# Changing a nanobody against an alpha/beta hydrolase

The target is an alpha/beta hydrolase family protein from Actinomycetes.

Target sequence: MSSPATPVFLAGFGNSEPEHWQSRWYARTGNGVWVTHESWTSPVRDDWVADLEATLVGIAGPKFLVAHSLGCTLVAEWATEHRNPDITGAFLVAPPDVRGENFPTEAVGFDGSEDVRLPFPALLVASENDPYSSLERSRELAGRWGARLANVGRRGHINTASGLGDWEEGRSLLDESFTR

Starting nanobody, numbered sequentially along the chain: EVQLLESGGGEVQPGGSLRLSCAASGFTFSKSRMSWYRQAPGKQREWVSTIVTNGETEYAESVKGRFTISRDNAKNTLYLQMSSLRAEDTAVYYCAKKKKRPYGERRREPAPAYWGQGTLVTVKP

Predicted structure:
Amino acid sequence: MSSPATPVFLAGFGNSEPEHWQSRWYARTGNGVWVTHESWTSPVRDDWVADLEATLVGIAGPKFLVAHSLGCTLVAEWATEHRNPDITGAFLVAPPDVRGENFPTEAVGFDGSEDVRLPFPALLVASENDPYSSLERSRELAGRWGARLANVGRRGHINTASGLGDWEEGRSLLDESFTR
Amino acid sequence: EVQLLESGGGEVQPGGSLRLSCAASGFTFSKSRMSWYRQAPGKQREWVSTIVTNGETEYAESVKGRFTISRDNAKNTLYLQMSSLRAEDTAVYYCAKKKKRPYGERRREPAPAYWGQGTLVTVKP
């Protein structure tokens, strides 16, 4: 009998504060792994990819990715160079448009994320009024990644400011999309 | 032509307050991500705060709870309200707007930006 997948959490620019749905999920699961970076406010693509790869190699058994914002971009950048057959899927919340006005000036080297098809099942969760990506741009990105798209309505950037608490709607969406 | 003009700097005692302004022109201010940076003598310029196009704000850990970024789109003006100032806040403060970078071009440095001239904040002992 295989073990349940280890949830692997990938936060975006500035990490996720304790009130963020991602942090709340991490606290509740008890067995999740948080990918850490030396700098959350000066992201360098090669460093972040190396951090993710090192984290994944250190986890035995199946793993499931739970990413927000730049963390989603990181999954795609990592997938341009790496494979891990134990990744069972990815829940990719509010990826930014890397060409958009609000993409962080401080992020360096995240230039390949639109040019990869993800080698595992993925769900891109988009918000209609996300300042980091229009719904149209998110739909285009989902197509490039080979991800399914879920529109959760007007939830801003799906972050602490969105007021989601434990975000039970998101949890249900994840469960429905990745249970068969 | 993009122009950013900072003002409001000056000398202040520890624990004091200042409000910085950045008058912006030459672009659609309301549709622009705007940031404050600062540079202390002998140090690299560091990010302080950002306000994105929908009004959401982000802060460096060192200034959270003490600094407030805001914008007035009708006046094309960016603000930084600083309170509980400390000696380590002494720096030249810069208003910044991101320049667009062609997609696909790899960069080893942050995206280029338009910068103002800076305004000096000095917190005296």

All structures and binding effects here, however plausible, are computed rather than measured.

## Round 1: T53→A + P110→D

The starting design is our first template, the best so far. Its T53 hydrogen-bonds to target N102 through both backbone and side chain, and its P110 rests against target V108. Does T53→A + P110→D improve binding?

No, predicted binding is far worse, with no reliable pose. Losing the threonine hydroxyl or the proline's rigidity could each be responsible.

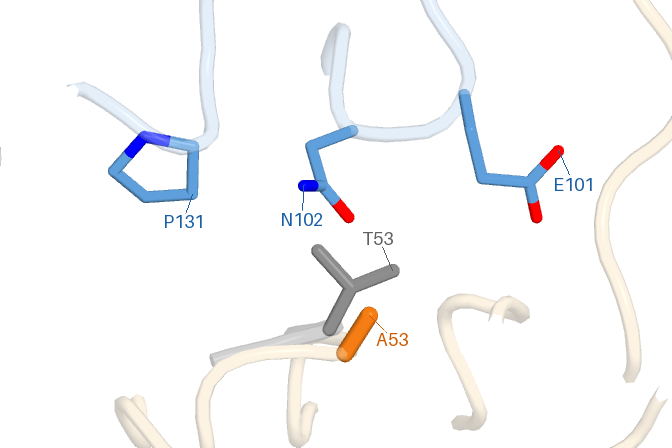
T53→A laid onto the template's pose near target E101, N102 and P131, with the old side chain gray, the new orange and the target's residues blue. These views use one predicted model apiece and draw its polar contacts as dashes; a bond that most other predictions lack is treated as absent in the text.

## Round 2: R33→H + R106→H

Binder R33, in CDR1, touches target E101, N102, P104 and T105 and forms a salt bridge with E106. Binder R106, in CDR3, pairs with target D46. Would we regret ordering R33→H + R106→H?

Probably; modelled binding falls sharply, and no convincing complex emerges. Histidine, shorter and mostly uncharged, likely sustains neither salt bridge.

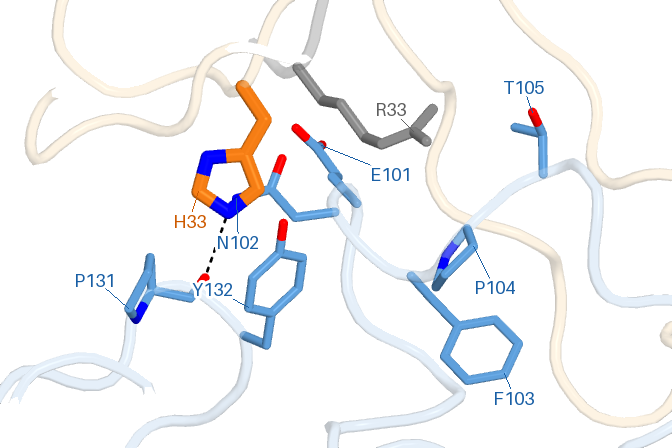
R33→H beside target residues E101 to T105.

## Round 3: R101→Q

Binder R101, in CDR3, has no lasting contact with the target. Is R101→Q enhancing, neutral or detrimental?

Strongly detrimental in the prediction, which leaves the binder's placement uncertain. The contacts do not explain this.

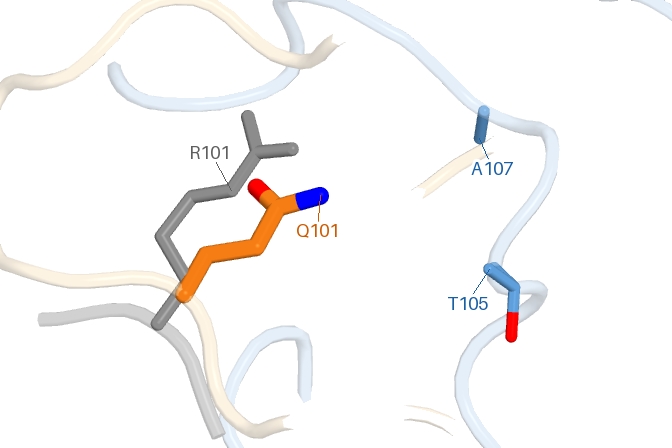
R101→Q laid onto the template's pose near target T105 and A107.

## Round 4: T53→G

Binder T53, in CDR2, nestles against target N102 and hydrogen-bonds to it. Which label suits T53→G: beneficial, detrimental or neutral?

Detrimental, by a large computed margin and without a dependable pose. Glycine removes the side chain and loosens the backbone, both of which may undo the hold on N102.

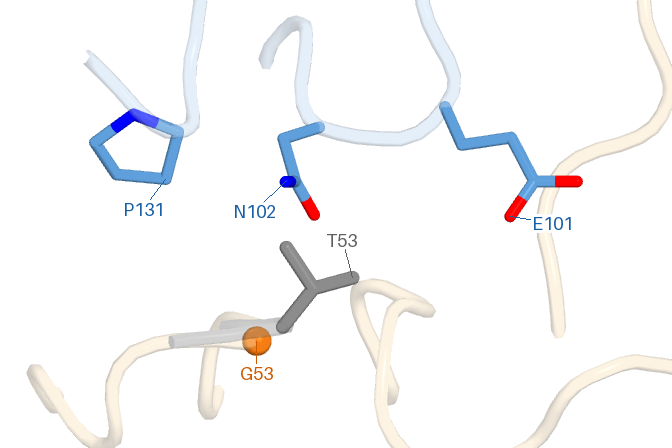
T53→G near target E101, N102 and P131.

## Round 5: V52→L + T53→Y

Both of these CDR2 residues lean on target N102. Does V52→L + T53→Y bind better or worse than the template?

Far worse, by prediction, and no clear binding mode remains. Two larger side chains may crowd N102, though we cannot divide the blame.

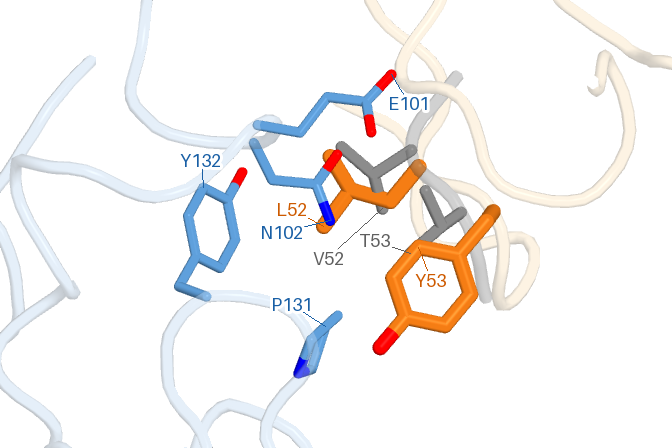
V52→L + T53→Y near target E101, N102, P131 and Y132.

## Round 6: V52→M

Binder V52 touches only N102 on the target. Can V52→M be regarded as beneficial?

No, it is predicted to be very harmful, leaving no trustworthy pose. Long, flexible methionine may fit poorly where compact, β-branched valine sits.

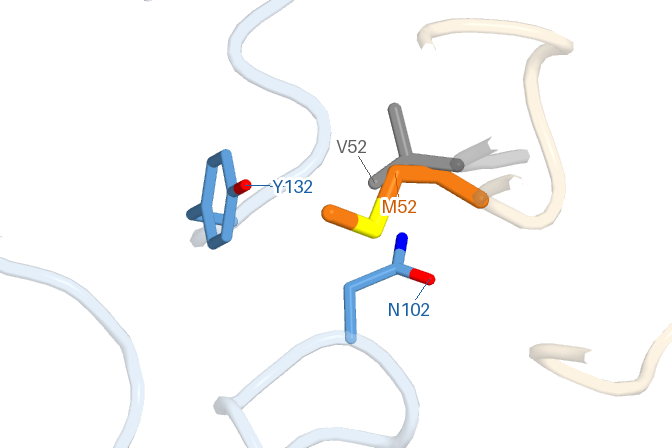
V52→M beside target N102 and Y132.

## Round 7: R33→I + R106→K

Binder R33 lies along the target loop from E101 to E106, while binder R106 pairs with target D46. Does R33→I + R106→K improve binding?

No, computed binding is much worse, and the pose is unresolved. Lysine keeps its position's charge while isoleucine does not, so suspicion falls on position 33, without proof.

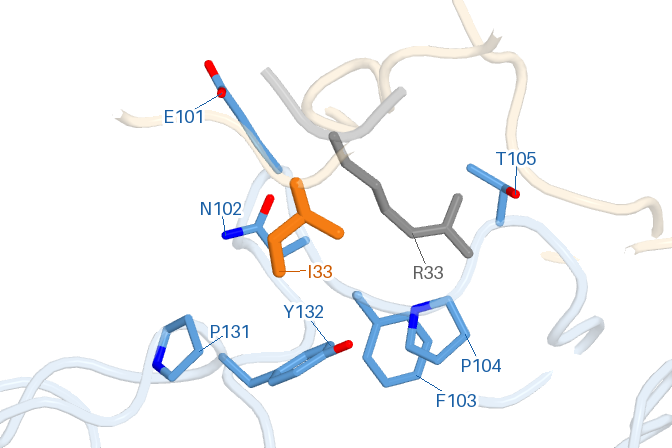
R33→I beside target residues E101 to T105.

## Round 8: V52→I

Binder V52 still rests against target N102. Is V52→I an order we would regret?

No, predicted binding improves, and this becomes the template. I52 keeps N102 and also reaches target P131 and Y132. Isoleucine probably suits the site because it preserves valine's β-branch while extending one carbon toward those two rings.

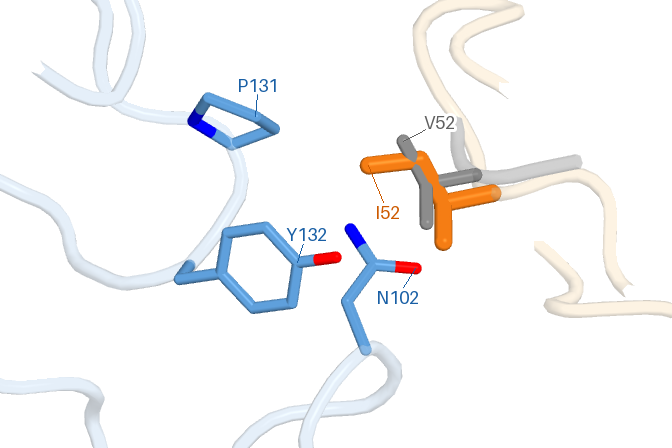
V52→I with target N102, P131 and Y132.

## Round 9: E58→Q

Binder E58, in CDR2, hydrogen-bonds to target Y132 in the starting design but has no steady partner in the template. Should we class E58→Q as enhancing, neutral or detrimental?

Enhancing, according to the prediction, so the change stays. Q58 lies against target F13, and the binder's framework Y37 gains packing against target E106. A neutral amide is plausibly easier than a carboxylate to place beside a nonpolar ring.

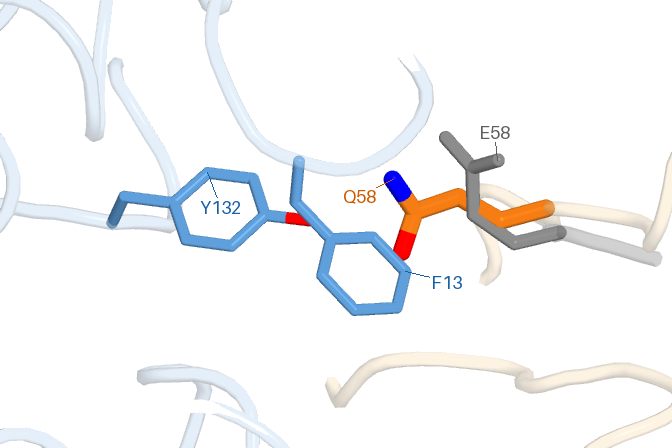
E58→Q with target F13 and Y132.

## Round 10: R106→L

In this template, binder R106 no longer holds any target residue steadily. Would you call R106→L beneficial, detrimental or neutral?

Detrimental: modelled binding weakens. L106 only grazes target D111, and binder Y103 loses its contacts with target V98, R99 and the D111 backbone. Leucine may shift how CDR3 lies, though the cause is uncertain.

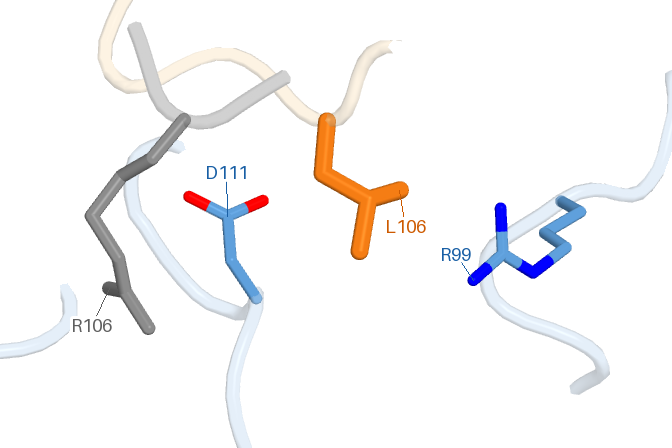
R106→L near target R99 and D111, with the old binder laid onto the new pose.

## Round 11: E56→V

Binder E56, in CDR2, just brushes target N159. Should we expect better or worse binding from E56→V?

Worse; predicted binding drops steeply. V56 finds no steady partner, but losing so faint a contact hardly explains the size of the drop.

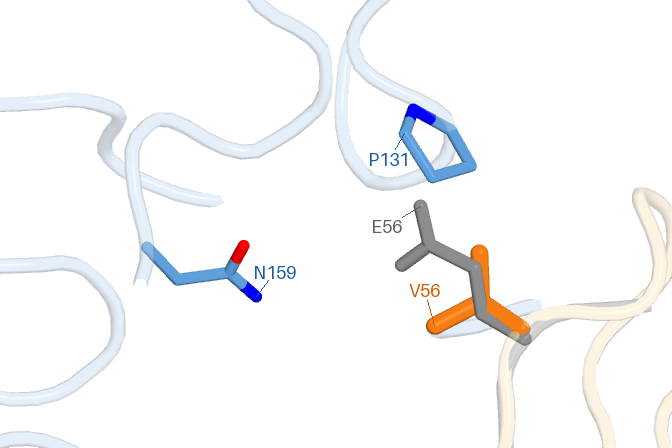
E56→V near target P131 and N159.

## Round 12: Y103→R

Binder Y103, in CDR3, lies against target V98, R99 and E114 and hydrogen-bonds to the D111 backbone. Can Y103→R count as beneficial?

No, it is predicted to be inconsequential, and the template keeps tyrosine. R103 makes no lasting contact, and binder Y37 loses its packing against target E106. The tyrosine's contacts may be worth less than they appear, or a positive charge near this acidic stretch may compensate.

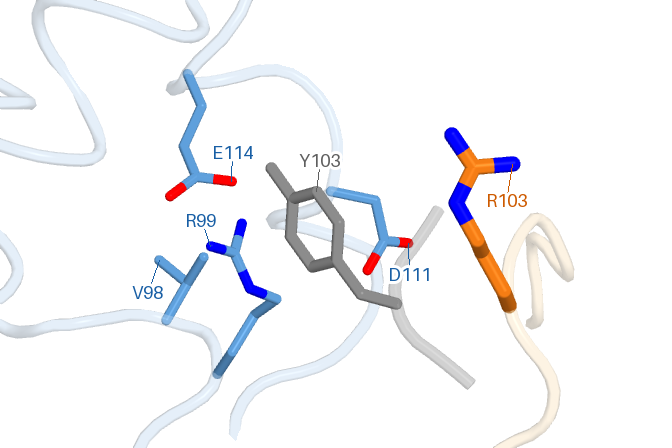
Y103→R with target V98, R99, D111 and E114.

## Round 13: T53→I

Binder T53 retains its hydrogen bonds to target N102. Does T53→I improve binding?

No, modelled binding is far worse, with no credible pose. Isoleucine shares threonine's β-branch but is larger and lacks the hydroxyl, suggesting that N102 needs a small hydrogen-bonding partner.

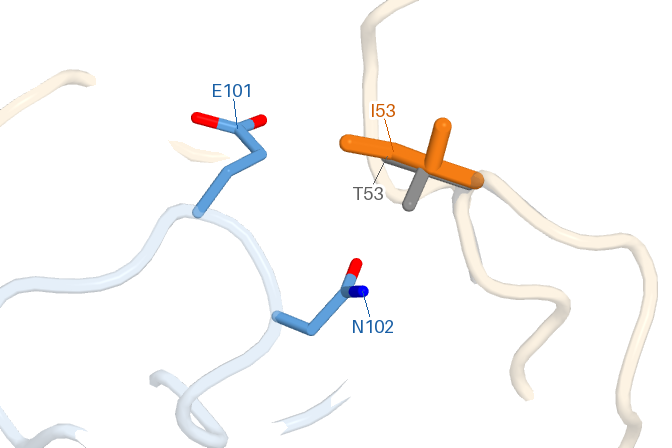
T53→I beside target E101 and N102.

## Round 14: I52→L + E109→R

Binder I52 contacts target N102, P131 and Y132, while binder E109, in CDR3, skims target V108. Would we regret I52→L + E109→R?

Probably; computed binding gets much worse. Yet both new residues keep the old contacts. Elsewhere, binder Q58 trades target F13 for a hydrogen bond to Y132, and binder Y103 loses target V98 and R99. Binder T53 gains target E101, and binder R106 pairs with target D111. These mixed shifts neither explain the result nor single out one change.

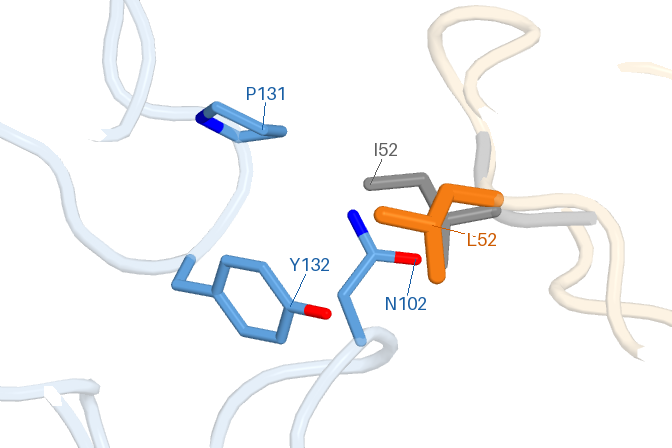
I52→L with target N102, P131 and Y132.

## Round 15: R33→Y

Binder R33 packs along target E101, N102 and P104, hydrogen-bonds to T105 and pairs with E106. Is R33→Y enhancing, neutral or detrimental for affinity?

Severely detrimental, as modelled. Y33 keeps the packing and the backbone bond to E101, and bonds to the T105 backbone, but the salt bridge disappears. Binder Y103 also loses target V98 and its bond to D111, while binder R107 gains a bond to D111. The likeliest lesson is that packing cannot replace the charge facing target E106.

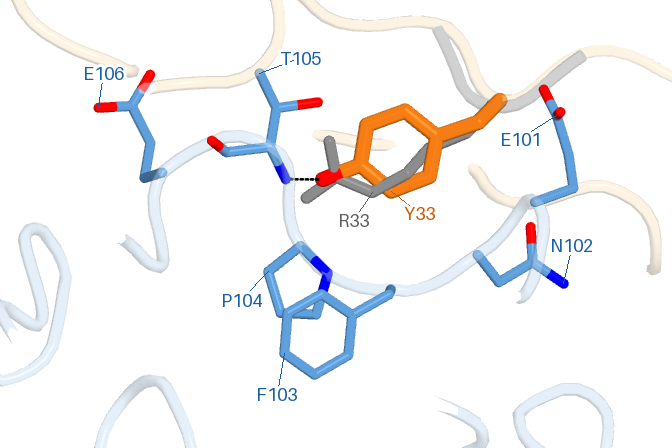
R33→Y beside target residues E101 to E106.

## Round 16: R107→K + A113→Q

In the binder's CDR3, R107 lightly brushes target V108, G109 and D111, and A113 has no steady partner. Which label fits R107→K + A113→Q: beneficial, detrimental or neutral?

Beneficial in the prediction, and both changes enter the template. The K107 backbone hydrogen-bonds to target D111, and Q113 meets target T105. Glutamine may supply reach that alanine lacks, and lysine may let the loop settle, but neither is tested alone.

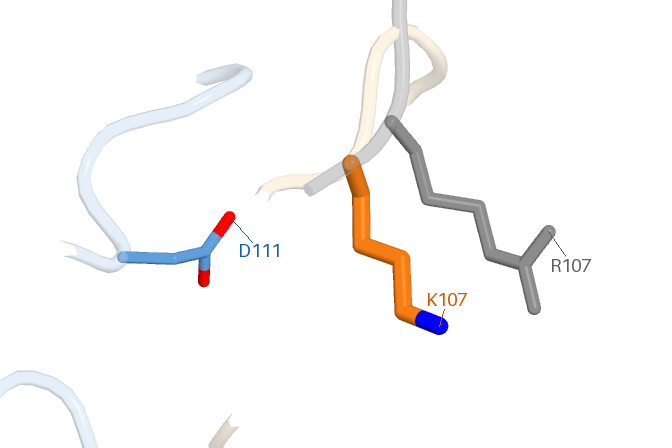
R107→K beside target D111.

## Round 17: P110→R

Binder P110, in CDR3, sits against target V108. Does P110→R bind better or worse than the template?

Neither; predicted binding is about the same, so proline stays. R110 still touches V108, perhaps through its nonpolar stem. Binder R108 approaches the like-charged target R45, and binder Y103 loses target R99, with no evident net cost.

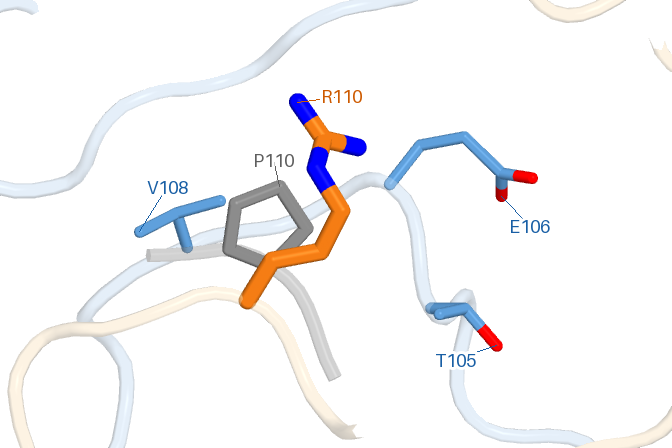
P110→R near target T105, E106 and V108.

## Round 18: I52→H

Binder I52 fits against target N102, P131 and Y132. Can I52→H be considered beneficial for engaging the target?

No, it is predicted to be highly detrimental, and the binder finds no reliable placement. A flat, polar ring probably cannot fill the space as a branched aliphatic side chain does.

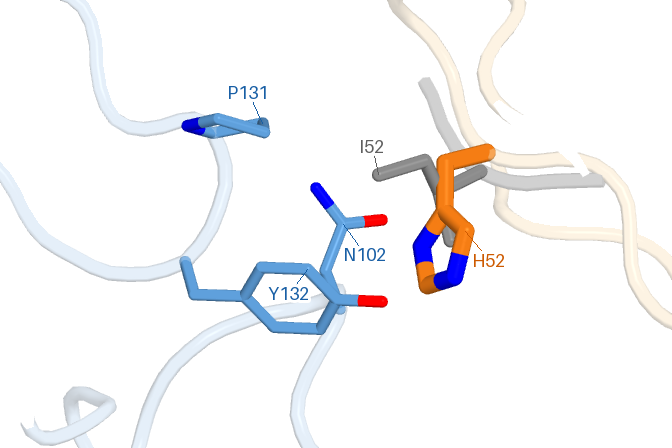
I52→H laid onto the template's pose near target N102, P131 and Y132.

## What this target wants

The best design carries V52→I + E58→Q + R107→K + A113→Q. It is predicted to bind far better than the start, with a confidently modelled interface.

Final sequence: EVQLLESGGGEVQPGGSLRLSCAASGFTFSKSRMSWYRQAPGKQREWVSTIITNGETQYAESVKGRFTISRDNAKNTLYLQMSSLRAEDTAVYYCAKKKKRPYGERKREPAPQYWGQGTLVTVKP

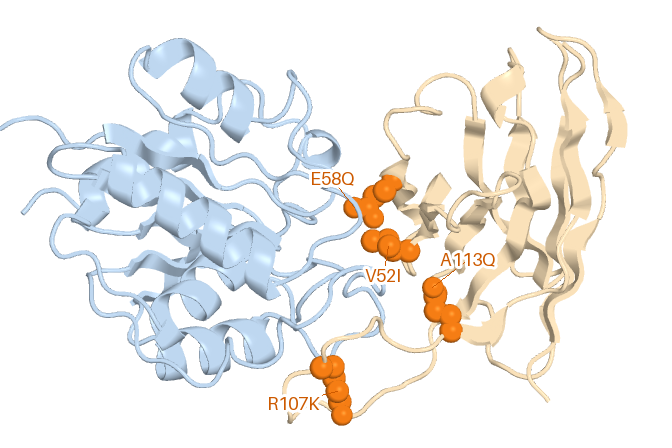
The final complex, with the target pale blue, the binder pale orange and side chains that differ from the start as orange spheres.

The predictions favor a precise polar grip on the target loop from G100 to E106. Binder position 33 wants arginine facing target E106, and position 53 wants threonine bonded to target N102. Binder K98 bonds to that loop's backbone, Y37 bonds to target E106, and W47 covers target F13 and T41, though these three positions go untested.

Around this core, the predictions favor β-branched, nonpolar isoleucine at binder position 52, against target P131 and Y132, and neutral glutamine at 58, against target F13. Binder K107 and Q113 are favored as a pair, while positions 103 and 110 tolerate arginine without gain.

They argue against removing the charge at binder position 33, shrinking or enlarging residue 53, and placing methionine or histidine at 52. They also disfavor the uncharged replacements tried for binder E56, R101 and R106: a residue with little visible contact is not necessarily free to change.